Scientist: The target is an SMI1/KNR4 family protein, or possibly one domain of it: MSTAEHLAAIDLLRSREFPAEHGRSPCGVGGPGYHIAELLTSGDFWEDDGTQWEATSVQYDAERDGLTVLLTERWGAPQIFSLASAFERAQGDVYDDGGEAGDDGEAGAAEEIPEPWGSLSSSVPDLHLWRVDGRWIALGVSQWDKELPFQLLAVVTEIDPP

The starting design is an 88-residue minibinder: MSRSDREVPELLRRLQRLVREFKRELRRSSDLEAVSKRYREKMREFYREYRDLHPYATFEERLAFRKLFRQAFDIMKEARERAARRRR

In silico complex, binder last:
């Protein structure tokens, strides 16, 4: 898929109503208040010695950055945004060895992360994020774990980042 | 209740069983490369199923899947390294 086709996909997401329920959509994933387009998907790395992973990571970052250059002309520079803090809070802060006096469960309650940010928090290290016409638009490169494919994602959502 | 209420937990249990089977087969087999190849293909098929169900998984279910995929990958990597040492 070309850069022009990626831009068209983003414009389409911006024009569509959000789905009533979470789930698969023709372009990727959607739900109440959000769309995610899966613009590119790589092969996996089950047999990789690290070289294919490195080359693919560089390629996907370059694809994201190429889109960001063009979108910066439209919307200005993005915020570079990380969900790492939200991800950590969603897992809770229960410590393995801290419970001798406390079965007390005073570990902070795990915070729920609303979608789409919940799924992105575990797979996308950094997002290029814009606020456009009352909505958030983001680009990111996802990988669920080191042996699984990369994906280039575009996100359109009315839901505030955590 | 959504369809994901049943399908995602069942897929998680299937992955748990698959990882246990992989460990067992590697202990029993003299051909580590053949076992690793067979289970790699099973994991690829499993990934495709999980990709379809991933949007319906809870945050905790996604963490559990990630852990199990990581375990399978680590087992395969170790098995390949052992097979390579045997060829020397």
């Amino acid at each position: 898929m070309s850069t022009a086709e990626h831009l068209a996909a983003i414009d389409l997401l911006r024009s569509r109503e959000f789905p009533a329920e979470h789930g698969r959509s023709p372009c990727g994933v959607g739900g109440p208040g959000y769309h995610i387009a899966e613009l590119l998907t790589s092969g996996d790395f089950w047999e990789d010695d690290g070289t294919q992973w490195e080359a693919t990571s560089v390629q996907y970052d370059a694809e994201r950055d190429g889109l960001t250059v063009l979108l910066t002309e439209r919307w200005g520079a993005p915020q570079i945004f990380s969900l790492a803090s939200a991800f950590e809070r969603a897992q809770g802060d229960v410590y393995d060895d801290g419970g001798e006096a406390g079965d007390d469960g005073e570990a902070g309650a795990a915070e729920e992360i609303p979608e789409p940010w919940g799924s992105l928090s575990s797979s996308v290290p950094d997002l290029h994020l814009w606020r456009v016409d009352g909505r958030w638009i983001a680009l990111g490169v996802s990988q669920w774990d080191k042996e699984l494919p990369f994906q280039l994602l575009a996100v359109v959502t009315e839901i505030d980042p955590p | 209740m959504s369809r994901s209420d049943r399908e995602v937990p069942e897929l998680l249990r299937r992955l748990q069983r698959l990882v246990r089977e992989f460990k067992r087969e590697l202990r029993r087999s003299s051909d580590l490369e053949a076992v690793s190849k067979r289970y790699r293909e099973k994991m690829r098929e499993f990934y495709r199923e999980y990709r379809d169900l991933h949007p319906y998984a809870t945050f905790e279910e996604r963490l559990a899947f990630r852990k199990l995929f990581r375990q399978a990958f680590d087992i395969m990597k170790e098995a390949r390294e052992r097979a390579a040492r045997r060829r020397r």

How does it sit?

Colleague: Its second and third helices form the interface. Binder M43, F69, A72, F73 and M76 gather around target W46, while binder Y47, Y50, R51 and H54 meet target W144. Binder arginines pair with target D44, E47, E115 and D145. Every structure and outcome here comes from prediction, with no binding measured.

Scientist: The first step is F59→I + F73→V. Binder F59 lies against target F87, A90 and Q91, and F73 against target W46, K146 and E147. What happens?

Colleague: It scores below the start, which remains the incumbent, our best design so far. I59 reaches only target A90, and V73 loses K146. The smaller, branched side chains probably cover less surface than the rings.

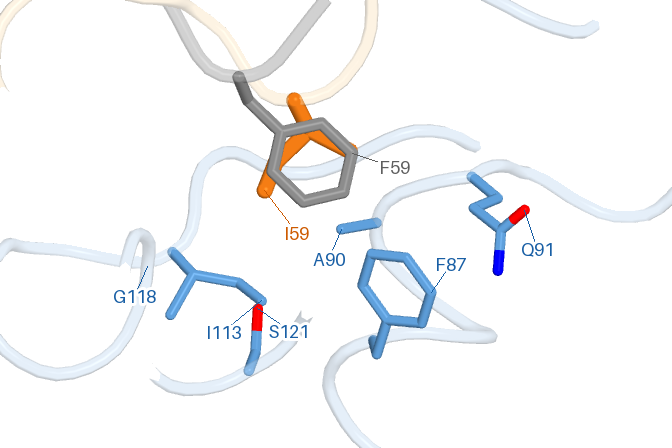
F59→I near target F87, A90 and Q91, with the old side chain gray, the new one orange and target residues blue. These views use one predicted model apiece and draw its polar contacts as dashes; a bond that most other predictions lack is treated as absent in the text.

Scientist: What about R66→I + F73→R? Binder R66 touches target D145 and hydrogen-bonds to the backbone of S122.

Colleague: Predicted binding is improved, and both substitutions are carried forward. I66 keeps the contact with target D145 without the hydrogen bond. R73 still rests on target W46 and adds salt bridges to D145 and E147. Arginine plausibly suits an aromatic surface bordered by acids, though either substitution could be responsible.

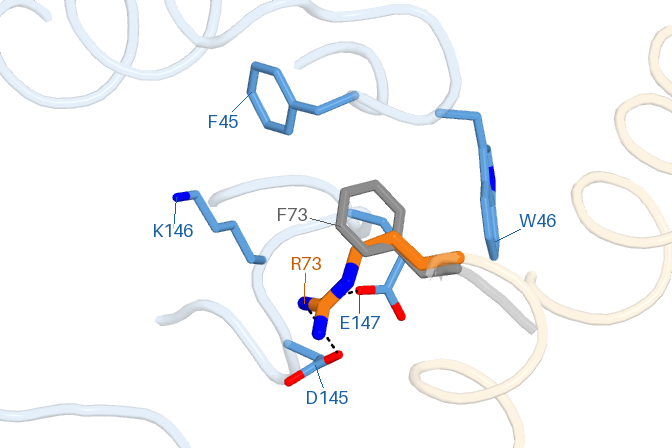
F73→R beside target W46, D145 and E147.

Scientist: Next is R40→K + Y56→F + I66→L + F69→K. On the target, R40 meets W46 and pairs with E47, Y56 touches G23, I66 touches D145, and F69 sits against W46 and L148.

Colleague: This ranks lower than the incumbent. The first three keep those contacts, and K69 even adds salt bridges to target D145 and E147, but binder A72 leaves target W46. New charge pairs may not repay the loss of a ring in this hydrophobic spot.

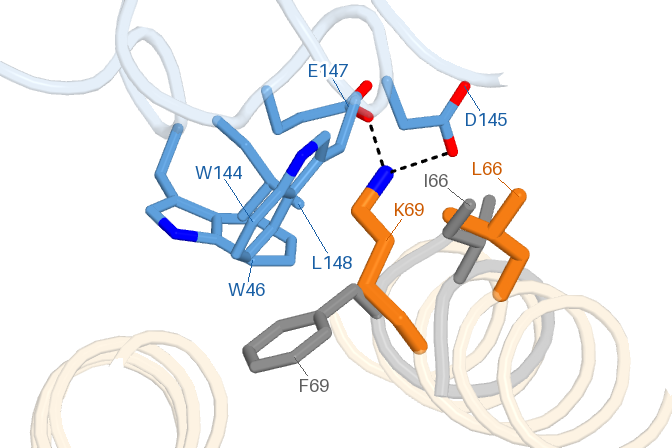
F69→K and I66→L near target W46, D145, E147 and L148.

Scientist: And R3→A + R62→K + F69→G + A72→L? Binder R3 grazes target H22, R62 pairs with target E115 and touches S119, and F69 and A72 adjoin target W46.

Colleague: Predicted binding is much weaker. K62 keeps the salt bridge and hydrogen-bonds to target S119, but G69 and L72 hardly reach target W46, and A3 has no lasting contact. Glycine removes the ring and tends to destabilize helices, so it is a likely contributor.

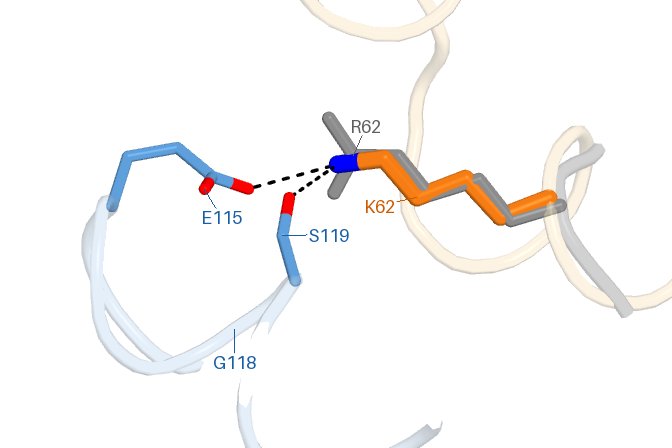
R62→K near target E115, G118 and S119.

Scientist: How does P55→R + R62→E fare? Binder P55 nestles against target G23, R24 and V29, and R62 has its bridge to target E115.

Colleague: It scores far below the incumbent, and the model cannot place it reliably. Charge repulsion is a reasonable guess, since the old pose would put glutamate near target E115 and arginine near target R24.

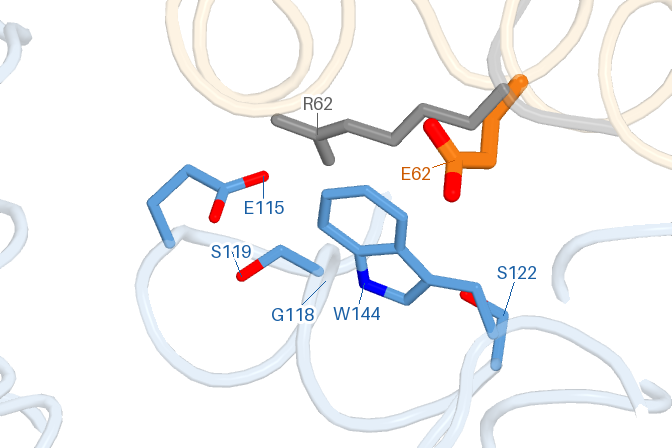
R62→E laid onto the earlier design's pose, near target E115, S119 and S122.

Scientist: Then P9→I + F59→H. Binder P9, in the first helix, has no consistent target contact, while F59 covers target F87, A90 and Q91.

Colleague: Predicted binding is essentially unchanged, so the incumbent stays. I9 remains off the interface, and H59 touches only target F87. A flat ring against that phenylalanine may be enough.

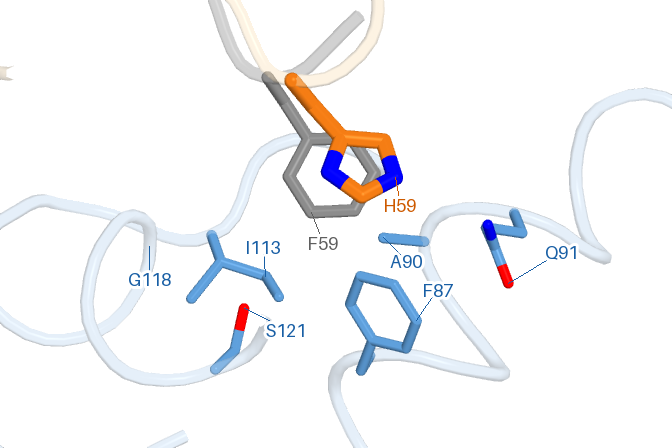
F59→H near target F87, A90 and Q91.

Scientist: What of R40→L + L63→Q? Binder R40 contacts target W46 and bridges to E47, and L63 touches target F87.

Colleague: It ranks about level and is not kept. L40 and Q63 retain the packing, and binder R44 takes over the salt bridge to target E47. That neighbor may make the charge at 40 dispensable.

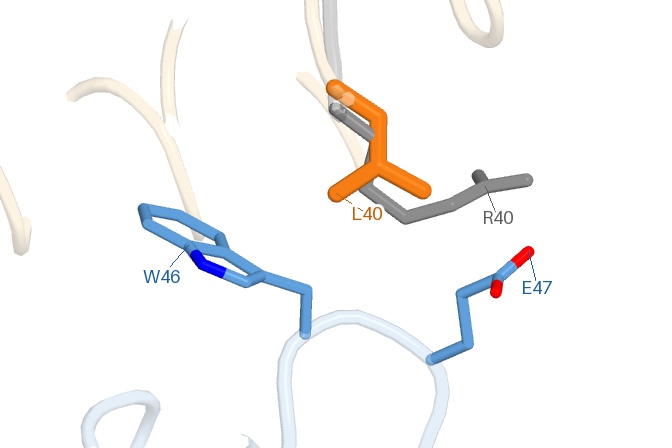
R40→L beside target W46 and E47.

Scientist: Now R51→L + P55→I + E60→A + L63→Y. Binder R51 touches target W144 and lies near the positive R24. P55 meets target G23, R24 and V29, E60 has no regular partner, and L63 meets target F87.

Colleague: Predicted binding is stronger, and all four enter the incumbent. L51 makes only glancing contacts but removes the like-charge pairing. I55 settles against target Y34 and E115, Y63 adds a hydrogen bond to target D96, and A60 stays clear. Binder H54 gains a hydrogen bond to target S119, as does R62 to S122 and the G118 backbone. Less repulsion and a closer fit could both contribute.

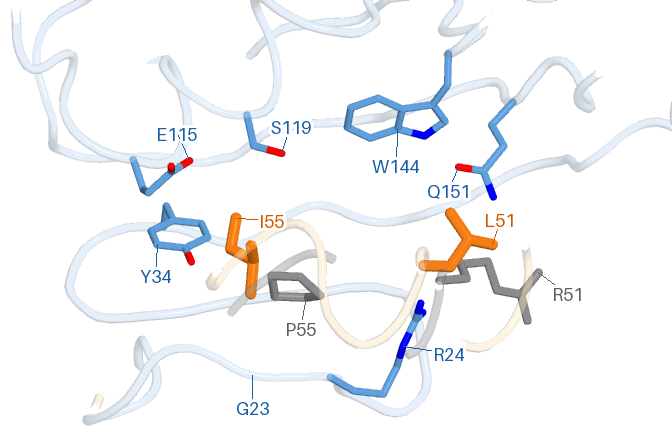
P55→I and R51→L near target R24, Y34, E115 and W144.

Scientist: What does Y56→F + Y63→Q do? Binder Y56 now lies along target H22 and G23, hydrogen-bonding to the H22 backbone, while Y63 contacts target F87 and D96.

Colleague: It scores about the same, leaving the incumbent in place. F56 keeps the packing without the hydrogen bond. Q63 still touches target F87 and bonds to S122 instead of D96. Neither tyrosine hydroxyl seems essential.

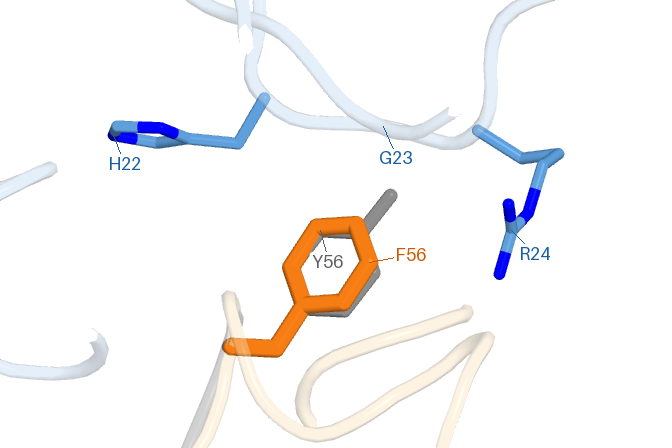
Y56→F beside target H22, G23 and R24.

Scientist: Consider Y50→W + F59→S + F69→D + R73→K. On the target, Y50 touches W144, F59 the F87 patch, and F69 W46 and L148. R73 touches W46 and pairs with D145 and E147.

Colleague: Predicted binding is greatly reduced, and the binder shifts position. W50 stays on target W144, but S59 moves to target E112 and I113. K73 keeps its salt bridges while leaving target W46, and D69 sits near the similarly charged target D145. Lost aromatic packing and added repulsion are plausible causes.

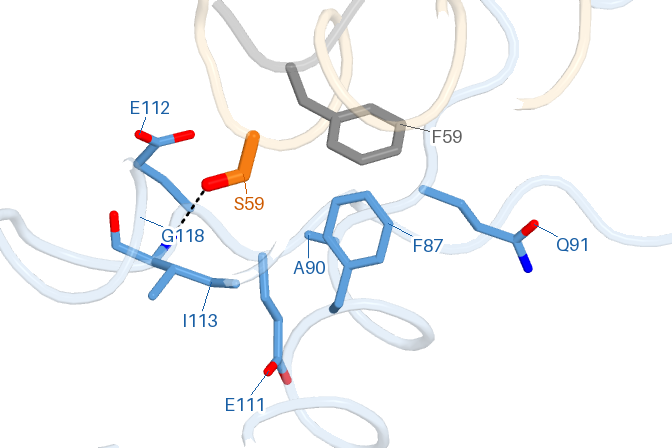
F59→S with target F87, A90, E112 and I113.

Scientist: Next comes R3→E + I55→F + R62→W + R70→L. Binder R3 has no persistent contact, and I55 meets target Y34 and E115. R62 engages target E115, G118, S119, S122 and W144, while R70 pairs with target D145 and bonds through its backbone to E147.

Colleague: That ranks far lower, with no dependable pose to inspect. Tryptophan and leucine cannot form the arginines' salt bridges, and the larger rings might crowd the site, but these remain inferences.

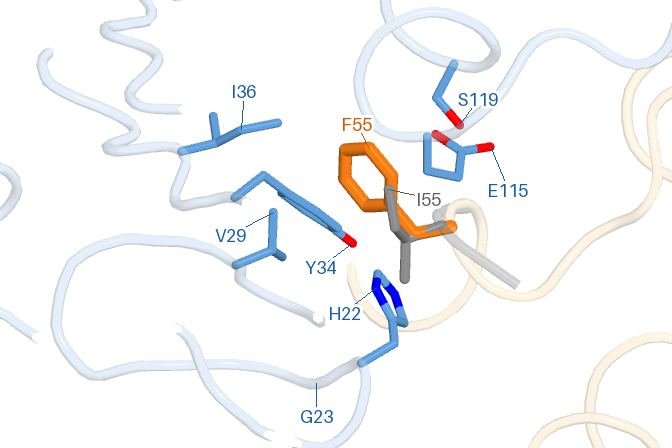
I55→F near target V29, Y34 and E115.

Scientist: And R44→K + Y47→H + R62→I + R80→L? Binder R44 pairs with target D44, and Y47 rests on target L148 and P149. R62 has its polar network, and R80 hydrogen-bonds to the backbone of target W46.

Colleague: Predicted binding is far weaker, and the placement is uncertain. Isoleucine cannot reproduce the polar bonds of R62. Every replacement there has accompanied a large drop, although always alongside other substitutions.

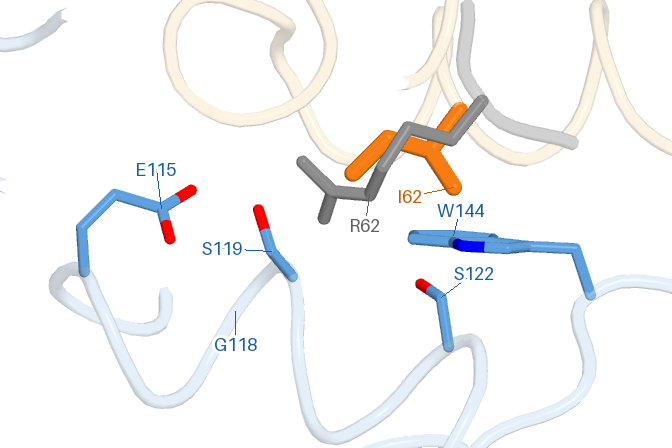
R62→I near target E115, G118, S119 and S122.

Scientist: How about R48→Q + Y50→M? Binder R48 makes no sustained target contact, and Y50 lies against target W144.

Colleague: It scores below the incumbent. Q48 stays off the interface and M50 still touches target W144, but the hydrogen bonds from binder H54 to target S119 and from binder R62 to target S122 disappear. A ring of tyrosine's size may hold this region in place better than flexible methionine.

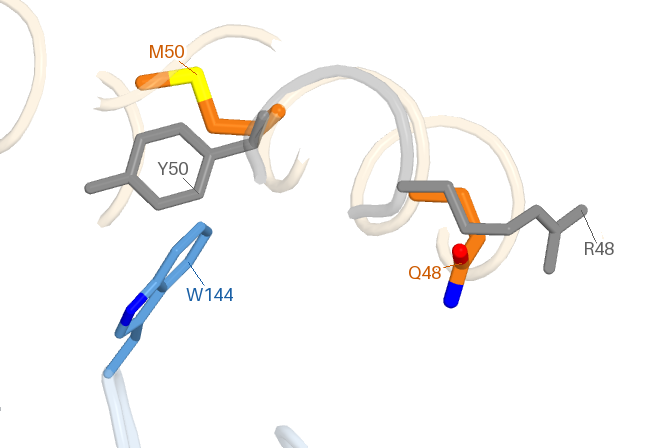
Y50→M and R48→Q, shown with target W144.

Scientist: Take Y47→Q + L51→V + R70→E + R80→H. On the target, Y47 covers L148 and P149, L51 brushes R24, V29, W144 and Q151, R70 pairs with D145, and R80 bonds to the W46 backbone.

Colleague: Predicted binding is sharply reduced, and no trustworthy arrangement emerges. Glutamate at 70 would face target D145, and glutamine at 47 would offer less hydrophobic surface. Either could matter.

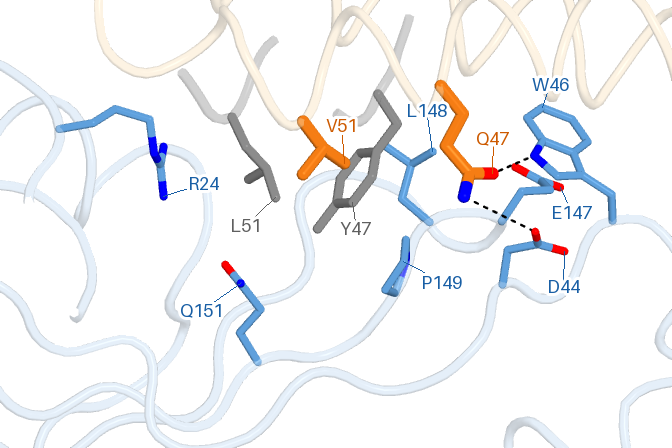
Y47→Q and L51→V near target R24, L148, P149 and Q151.

Scientist: What follows from M43→Y + R73→V? Both binder residues touch target W46, and R73 also pairs with target D145 and E147.

Colleague: The variant ranks much lower. Y43 and V73 both still touch target W46, but the salt bridges from 73 vanish. Farther away, binder H54 and R62 lose hydrogen bonds to target S119 and G118. Valine may be too short, or tyrosine's bulk may nudge the helices out of place.

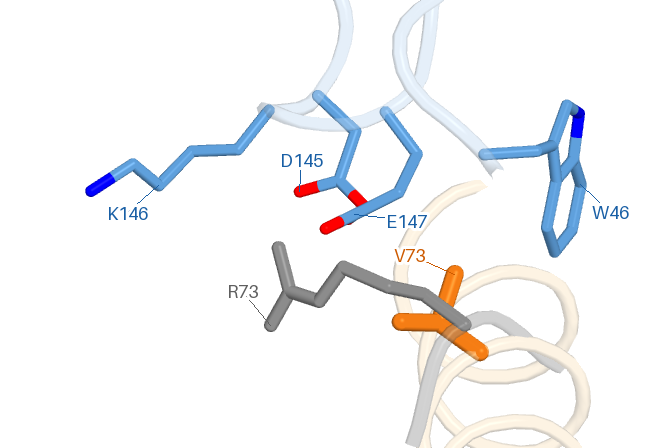
R73→V beside target W46, D145 and E147.

Scientist: Then R40→Q + Y50→F, where binder R40 meets target W46 and E47, and Y50 meets target W144?

Colleague: Predicted binding holds roughly steady, and the incumbent stands. Q40 keeps the packing and trades the salt bridge to target E47 for a hydrogen bond. F50 stays on target W144, suggesting that the ring matters more than its hydroxyl.

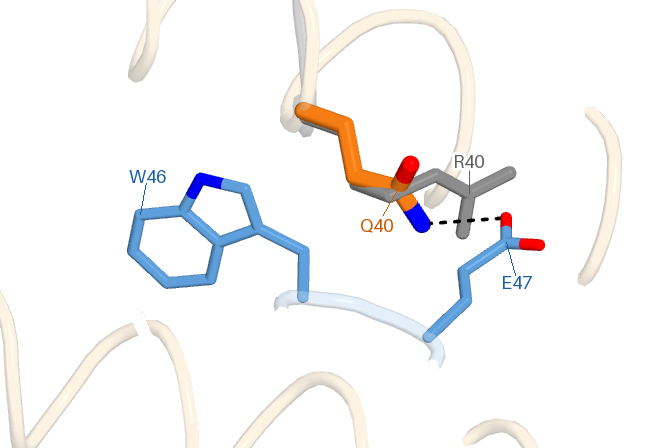
R40→Q beside target W46 and E47.

Scientist: And R40→F + Y56→L + R73→H + R80→K? On the target, R40 contacts W46 and E47, Y56 contacts H22 and G23, R73 contacts W46, D145 and E147, and R80 bonds to the W46 backbone.

Colleague: It scores about level and is not adopted. F40 and H73 keep their packing but lose their salt bridges, with binder R44 stepping in at target E47. L56 touches only target H22, and K80 disengages. So the bridges from 73 appear dispensable in this combination, perhaps because histidine still offers target W46 a flat face.

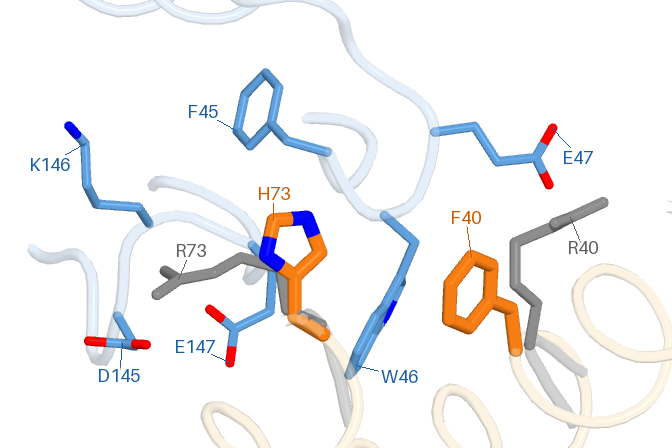
R73→H and R40→F near target W46, E47, D145 and E147.

Scientist: Which design is best overall?

Colleague: The incumbent from step eight, carrying R51→L + P55→I + E60→A + L63→Y + R66→I + F73→R. It ranks far higher than the start, and its interface is predicted with confidence.

Its sequence is: MSRSDREVPELLRRLQRLVREFKRELRRSSDLEAVSKRYREKMREFYREYLDLHIYATFAERYAFIKLFRQARDIMKEARERAARRRR

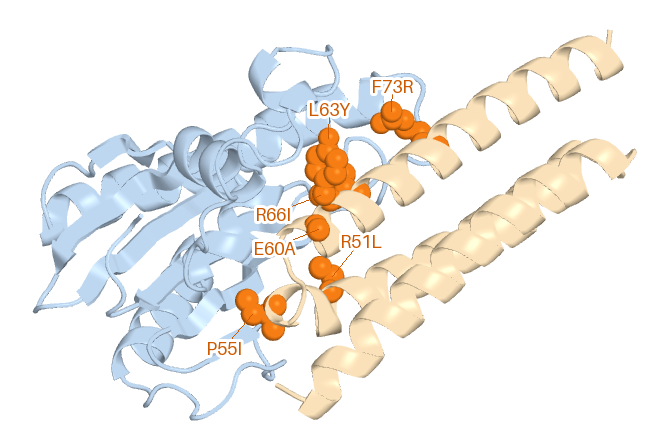
The whole final complex, with the target pale blue, the binder pale orange and side chains that differ from the start as orange spheres.

Scientist: What does this target want from a binder?

Colleague: The predictions favor hydrophobic cover for its tryptophans, with positive charges reaching nearby acids. Around target W46, that means binder M43, F69 and arginine at 73, where histidine may also serve. They favor tyrosine or phenylalanine at binder 50 against target W144, binder Y47 against target L148 and P149, and a ring at binder 59 against target F87. Binder R62 and R70 look worth keeping for target E115 and D145. Leucine at 51 and isoleucine at 55 and 66 belong to the favored combination, while 40, 56 and 63 seem more tolerant.

The predictions disfavor acids at binder 62, 69 or 70, valine at 73, and stripping the rings from 47, 50, 59 or 69, and they hint against positive charge near target R24. Since substitutions always came in groups, each preference for a single position is an inference.